# Designing a minibinder for a bacterial DUF559 domain-containing protein

Target sequence: MHKNKWMGRRFNQWIENNLRQMFGDEWMLDNPPANFEVLLNYSTKLKQTCGSYEYSIANRLRKLGLPIEHQAIYFNRYIADLTLFEARTIIELDGPEHQFKKEKDQTRDEVFIRFGFDVHRWPMPMKTEDLDRKILSFFKAYRRFAKNYPLKPLVRSPLLEKAYPNGLVQRALNLKEIKSKKDH

Starting binder: MKEYKEVLKEAESKEELKALAKFLLVEIRMIRNEIKAVIASGGAGEEELKRFQKMVKEIFEAEKELLKILAS

Here is the predicted structure of the unmutated complex.
Amino acid sequence: MHKNKWMGRRFNQWIENNLRQMFGDEWMLDNPPANFEVLLNYSTKLKQTCGSYEYSIANRLRKLGLPIEHQAIYFNRYIADLTLFEARTIIELDGPEHQFKKEKDQTRDEVFIRFGFDVHRWPMPMKTEDLDRKILSFFKAYRRFAKNYPLKPLVRSPLLEKAYPNGLVQRALNLKEIKSKKDH
Amino acid sequence: MKEYKEVLKEAESKEELKALAKFLLVEIRMIRNEIKAVIASGGAGEEELKRFQKMVKEIFEAEKELLKILAS
Repeated sequence: MHKNKWMGRRFNQWIENNLRQMFGDEWMLDNPPANFEVLLNYSTKLKQTCGSYEYSIANRLRKLGLPIEHQAIYFNRYIADLTLFEARTIIELDGPEHQFKKEKDQTRDEVFIRFGFDVHRWPMPMKTEDLDRKILSFFKAYRRFAKNYPLKPLVRSPLLEKAYPNGLVQRALNLKEIKSKKDH
Repeated sequence: MKEYKEVLKEAESKEELKALAKFLLVEIRMIRNEIKAVIASGGAGEEELKRFQKMVKEIFEAEKELLKILAS
């Protein structure tokens, strides 16, 4: 019981220490963490929105065999639309309002990049044929990459392992590895 | 493992090539970070350090090429 509370507090401190080390105190004042419970509630609501582009695209990629997580929380600050964790890849589905958030999106992307991710930004909405082509191109690229450069389940960078606390929670909710609990 | 240039040649469209370049960029940056961590630990011998320094230079050149693809 107290173990989970203590581990969560220590992990949050690790995130904040790394962000301060990377970006400095002024950045920390400008980019404060959100309340985690608020983020979790919002992420949960977004996951339950079955008619969304995010949900639909996540399912299409999953049917192709890609282990996509959607609406994952990162760094006590961000909810990522789609994550292909095995490739350290975020896909952001940018609506028309994106043009009003460019500076914040650049800050967000830099945090992800410093933690070992890359960000793919897909403009939305797309025509069906353009979206089909985008998904196919992404899938084909990943298959060629994974065939030649399989990512290990164990992340070699300690920073990357620590940067995914909420992604691990999301993975536990969505991953078939929850089935290993049956051995208890 | 194939050299990354050979893998890039397998892409069948510009859109696929750019996505592939992004995946490769993540991979080579992770390798560079691991090399730097090993060097910082002080556990590498003289022969390993020379090899690692050569690898870091090769990664830097690969990163430049991949970034050019993304900018095209």

All structures and binding outcomes here are computed predictions, not laboratory measurements.

## Step 1: V7E

Binder V7, in helix 1, rests against target N148. What happens if it becomes glutamate?

The variant ranks worse than its parent sequence, the best design so far, and cannot be placed reliably on the target. A charge may suit this close contact less than a small nonpolar group.

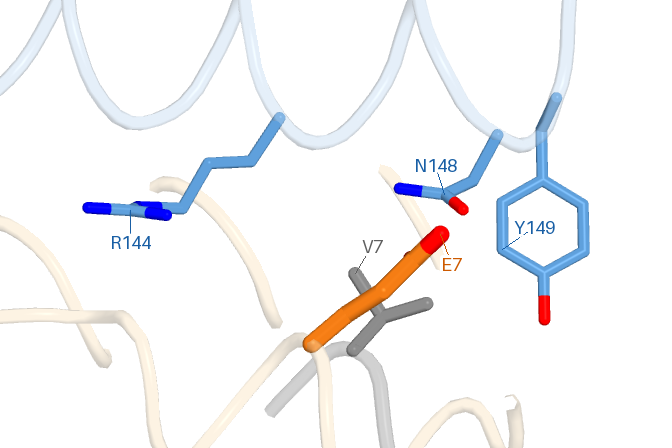
V7E on the parent's pose near target R144, N148 and Y149, with the old side chain gray, the new one orange and target residues blue. Each close-up shows one of several predicted models, with close polar atoms joined by dashes; the text counts only contacts that most of the models share.

## Step 2: M30Q

Can glutamine stand in for binder M30, which leans on target R88 from helix 2?

Predicted binding is weaker, and the pose becomes uncertain. Glutamine is similar in length but polar, so nonpolar character may matter here.

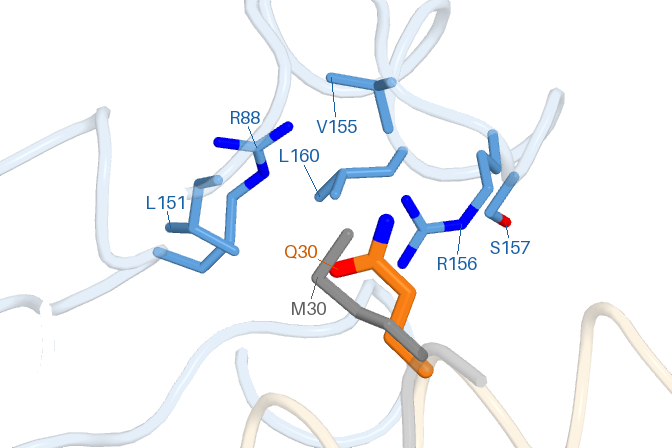
M30Q on the parent's pose, near target R88, L151 and R156.

## Step 3: E16D/L20H

In binder helix 2, E16 touches target S137, K140 and A141 and forms a salt bridge with R144, while L20 contacts A141 and F145. How do aspartate and histidine fare?

The pair is expected to hurt, and no dependable complex emerges. Aspartate may fall short of R144, or histidine may be too polar for its neighbors.

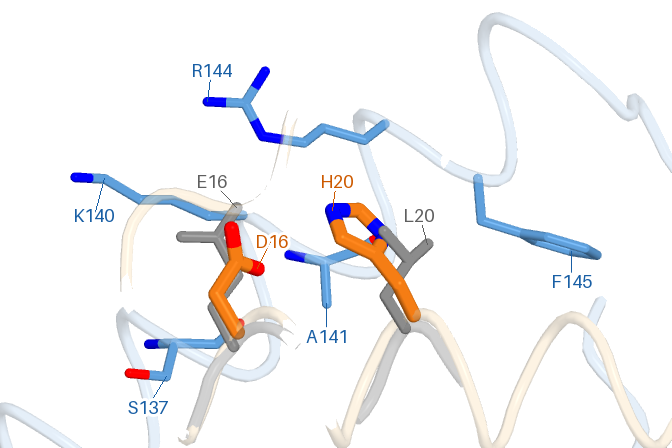
E16D/L20H on the parent's pose, near target A141, R144 and F145.

## Step 4: M30L/M55E

Binder M30 lies against target R88, while M55, in helix 3, has no lasting target contact. What do leucine and glutamate do?

This design ranks far better and becomes the parent sequence. L30 only grazes target R88 and G116, and E55 makes no lasting contact, so the contacts do not explain the gain. Leucine favors helices and glutamate adds charge opposite to the target's basic face, but neither swap can be credited alone.

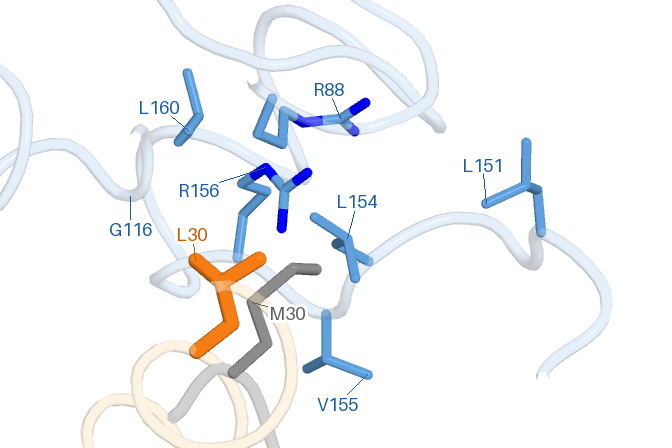
M30L near target R88 and G116.

## Step 5: V38L

Binder V38, in helix 2, does not consistently touch the target. Does a larger leucine matter?

By the model, the variant is less likely to bind. L38 finds no regular partner either, yet the binder shifts, suggesting an indirect effect.

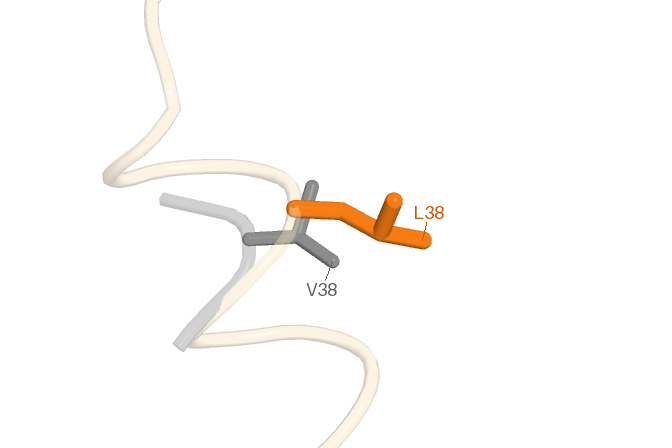
V38L, with no target residue close enough to draw.

## Step 6: A11V

Binder A11 sits in a loop and brushes target R144. What follows from making it valine?

Predicted binding is far weaker, with no trustworthy pose. A branched side chain may distort the loop beside binder E10 and E12, which both pair with R144.

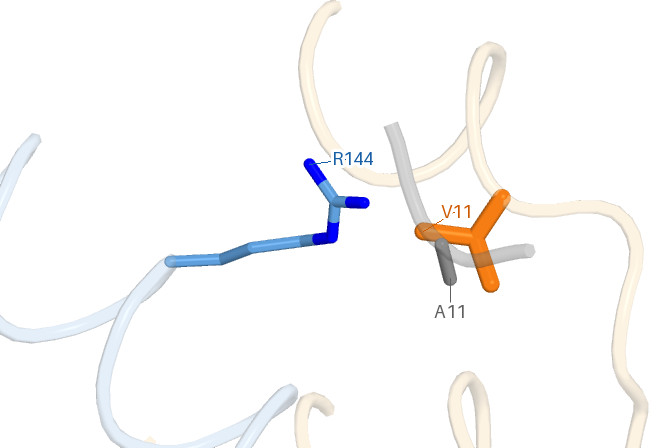
A11V on the parent's pose, beside target R144.

## Step 7: E3G/K57E

Binder loop residue E3 skims target Y149, and K57, in helix 3, has no stable target contact. How do glycine and glutamate compare?

The pair is expected to help, and both swaps join the parent sequence. Contacts at these positions are unchanged, and binder F23 loses touch with target H120. Added flexibility or redistributed charge might contribute, but the contacts offer no explanation.

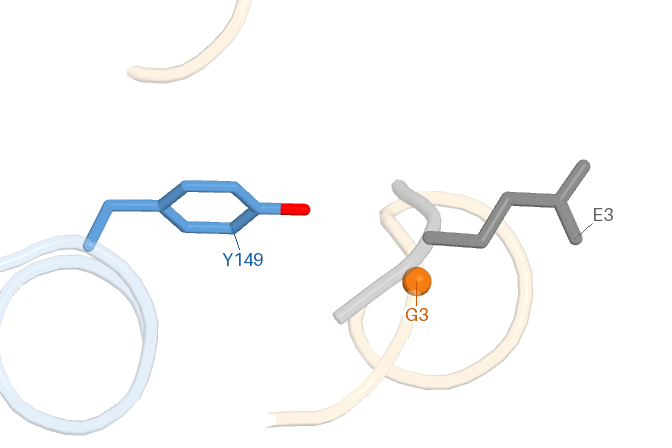
E3G beside target Y149.

## Step 8: K2R/L20I

Binder K2, near the N-terminus, makes a backbone hydrogen bond to target Y149, and L20 meets A141 and F145. What is the effect of arginine and isoleucine?

The variant ranks far worse, and its placement is unreliable. Isoleucine branches closer to the backbone than leucine and may fit poorly, though arginine could also be responsible.

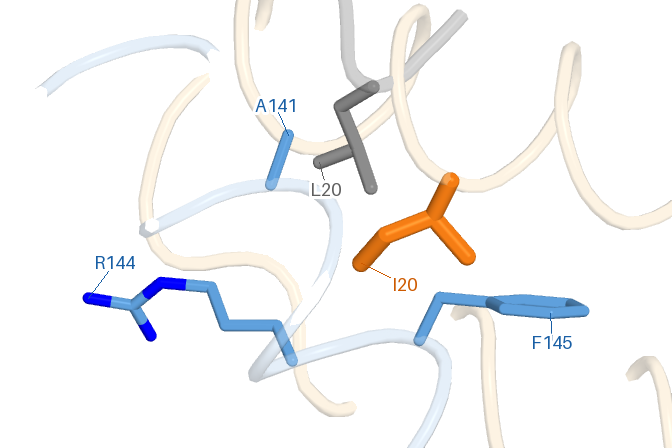
L20I near target A141, R144 and F145.

## Step 9: V7L/E15W

Binder V7 contacts target N148, and E15, in helix 2, forms salt bridges with R133 and K134. What if both grow, to leucine and tryptophan?

The model makes binding far less likely. The binder moves, with L7 touching target N148 and Y149 and W15 lying against K134. Losing the salt bridges may outweigh the added nonpolar contact.

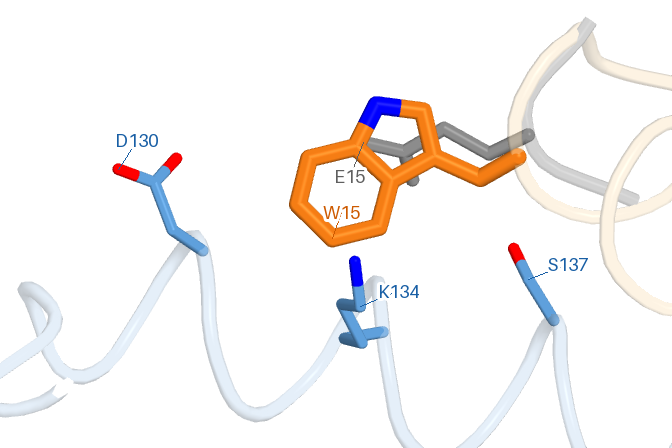
E15W near target D130, K134 and S137, with the old binder laid onto the new pose.

## Step 10: E15N

Can a neutral asparagine replace binder E15 opposite target R133 and K134?

This single swap ranks far worse. N15 makes only glancing contact with target K134 and S137. The shifted pose gains a contact between binder F23 and target H120, and a salt bridge between binder E34 and target R156, but these apparently cannot compensate. Position 15 probably needs glutamate's charge, reach or both.

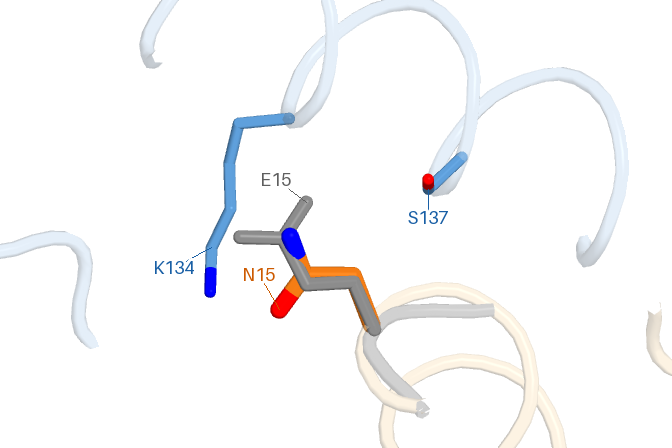
E15N near target K134 and S137, with the old binder laid onto the new pose.

## Step 11: Y4F/S13Y

Binder Y4, in helix 1, makes a backbone hydrogen bond to target Y149, and loop residue S13 lightly touches S137. How do phenylalanine and tyrosine perform?

Predicted binding is much weaker, and the complex is poorly defined. A bulky ring at 13 may crowd the loop, or the lost hydroxyl at 4 may matter.

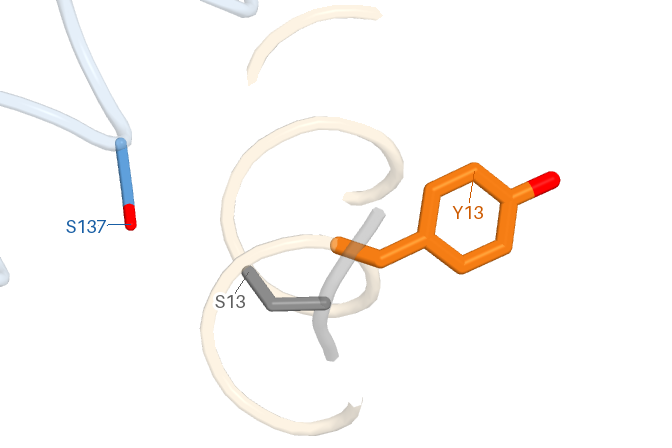
S13Y on the parent's pose, beside target S137.

## Step 12: L24F/V26L

In binder helix 2, L24 sits against target F145 and Y149, and V26 against R88 and D118. What comes of enlarging them to phenylalanine and leucine?

The pair is expected to hurt badly, and no convincing pose remains. One or both sites may already be full.

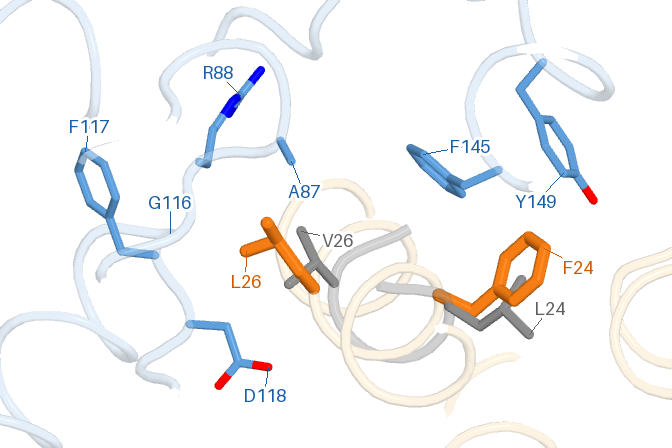
L24F/V26L near target R88, D118, F145 and Y149.

## Step 13: L67K

Binder L67, in helix 3, has no persistent contact with the target. What does lysine change?

The design ranks better and is the new parent sequence. K67 gains no target partner, but binder R29 now forms a salt bridge with target D118 and a hydrogen bond to the F117 backbone. Binder K22 gives up its own bridge to D118. The effect seems indirect, perhaps through how the helices settle together.

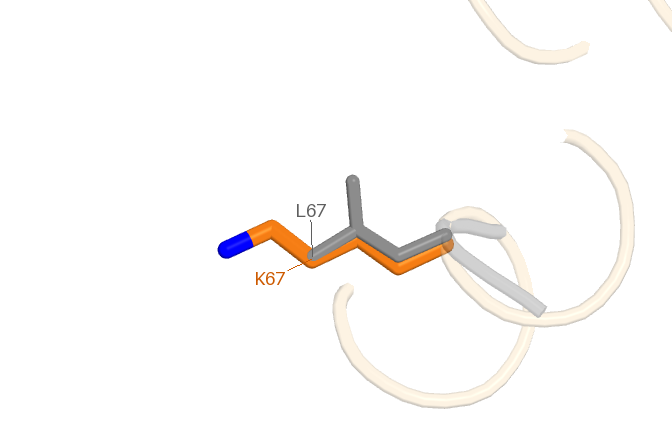
L67K, with no target residue close enough to draw.

## Step 14: G43I

Binder G43 lies in a loop without regular target contact. How does isoleucine behave there?

Predicted binding weakens. I43 forms no lasting contact, and the pose shifts, restoring the bridge from binder K22 to target D118. The turn may need glycine's backbone freedom.

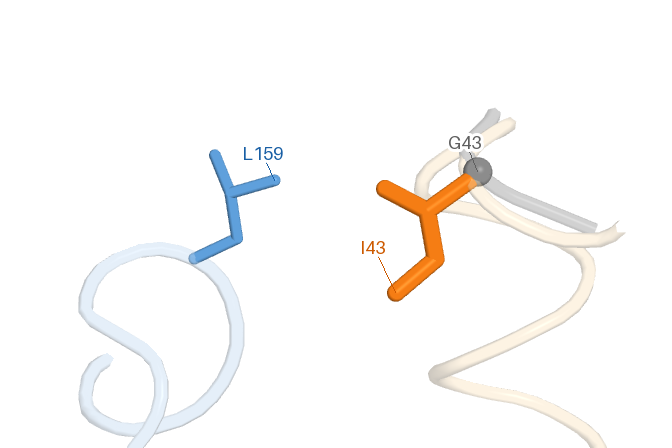
G43I near target L159, with the old binder laid onto the new pose.

## Step 15: A11N/E16D

Binder A11 grazes target R144, while E16 forms a salt bridge with it and touches S137, K140 and A141. What do asparagine and aspartate bring?

The variant is far less likely to bind, by the model, and has no reliable pose. As with valine, a larger residue at 11 may disturb the loop. E16D again appears in a weaker design, but is never tested alone.

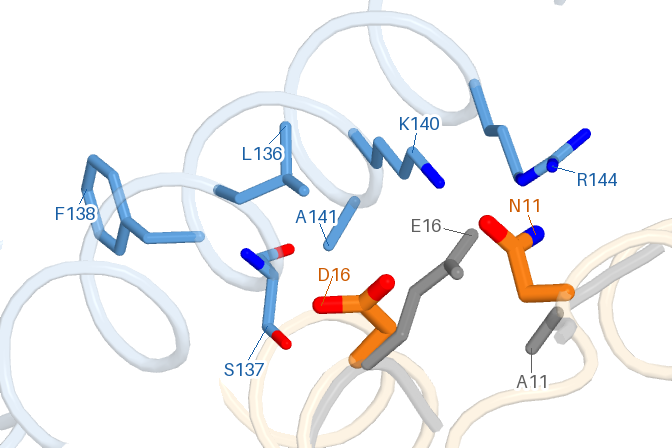
A11N/E16D on the parent's pose, near target S137, K140 and R144.

## Step 16: E27K

Binder E27, in helix 2, lies against target F145 and Y149. What happens when its charge is reversed?

Predicted binding is stronger, so K27 enters the parent sequence. It keeps those contacts, reaches target L154 and hydrogen bonds to the P150 backbone. Binder L30 and N33 now touch target Y164, although the E15 bridge to target K134 and the R29 bond to target F117 are lost. Lysine probably suits this site because its long hydrocarbon stem can lie along nonpolar residues while its tip donates a hydrogen bond.

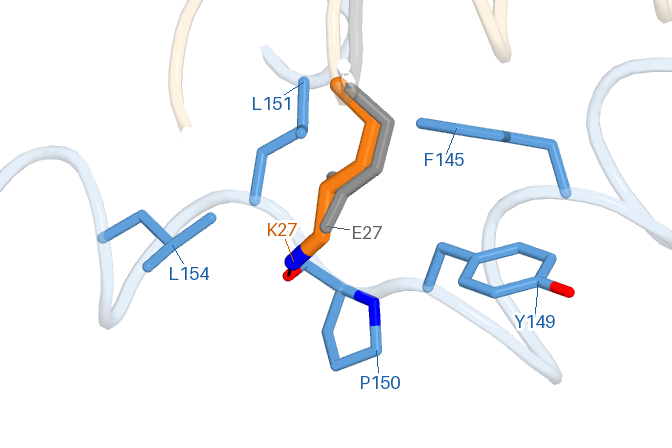
E27K near target F145, Y149, P150 and L154.

## Step 17: E12D/K22S

Binder loop residue E12 forms salt bridges with target K140 and R144. K22, in helix 2, contacts D118 and H120 and hydrogen bonds to the V119 backbone. How do the shorter aspartate and serine fare?

The pair ranks worse. D12 keeps the bridges, and S22 hydrogen bonds to target D118 and H120 but no longer to V119. Binder F23 loses target H120, and binder R29 loses target I113 and D118. These losses point toward K22S, though the swaps are not separated.

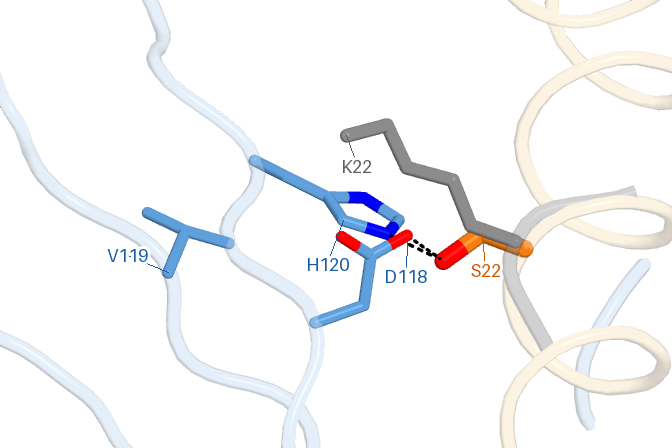
K22S near target D118, V119 and H120.

## Step 18: E10P/L20E

Binder E10, in helix 1, holds target R144 through a salt bridge and a backbone hydrogen bond, and L20 rests on F145. What do proline and glutamate do?

Predicted binding is far weaker, with no credible pose. Proline removes the charge and constrains the backbone, while glutamate puts a charge against an aromatic ring. Either could be the cause.

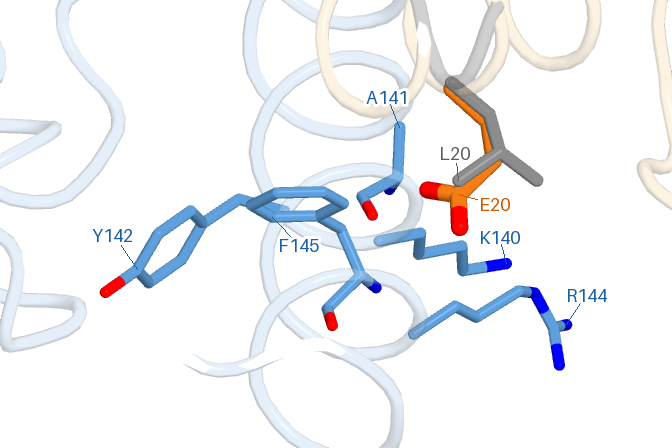
L20E on the parent's pose, near target A141, R144 and F145.

## What this target wants from a binder

The best design comes from step 16 and carries E3G/E27K/M30L/M55E/K57E/L67K. It ranks far better than the start, and its predicted interface is confident.

Final binder: MKGYKEVLKEAESKEELKALAKFLLVKIRLIRNEIKAVIASGGAGEEELKRFQKEVEEIFEAEKELKKILAS

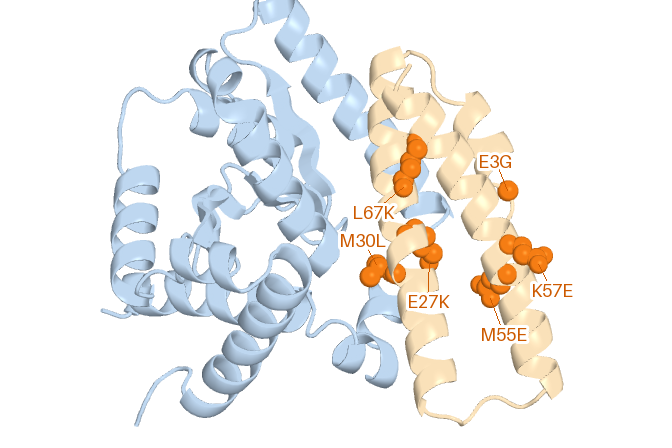
The final complex, with the target pale blue, the binder pale orange and side chains that differ from the start as orange spheres.

The predictions favor a nonpolar center on binder helix 2. F23, never varied, nestles among target residues including F138, A141, Y142 and F145, with binder L20 and L24 against F145 and V26 against R88. At the edges, binder V7 meets target N148, and L30 meets Y164.

Around this center, they favor acidic residues at binder positions 10, 12 and 16, facing target K140 and R144, and glutamate at 15, facing R133. Long basic side chains suit the remaining polar sites: binder K22 and R29 near target D118, and K27 reaching the P150 backbone. Charged residues on helix 3 also accompany predicted gains, without touching the target consistently.

The predictions argue against enlarging binder A11, V38 or G43, neutralizing E15, and placing glutamate at 7 or glutamine at 30. Replacing L20, shortening E16 or K22, and enlarging L24 or V26 also look unfavorable, though that evidence comes only from paired swaps.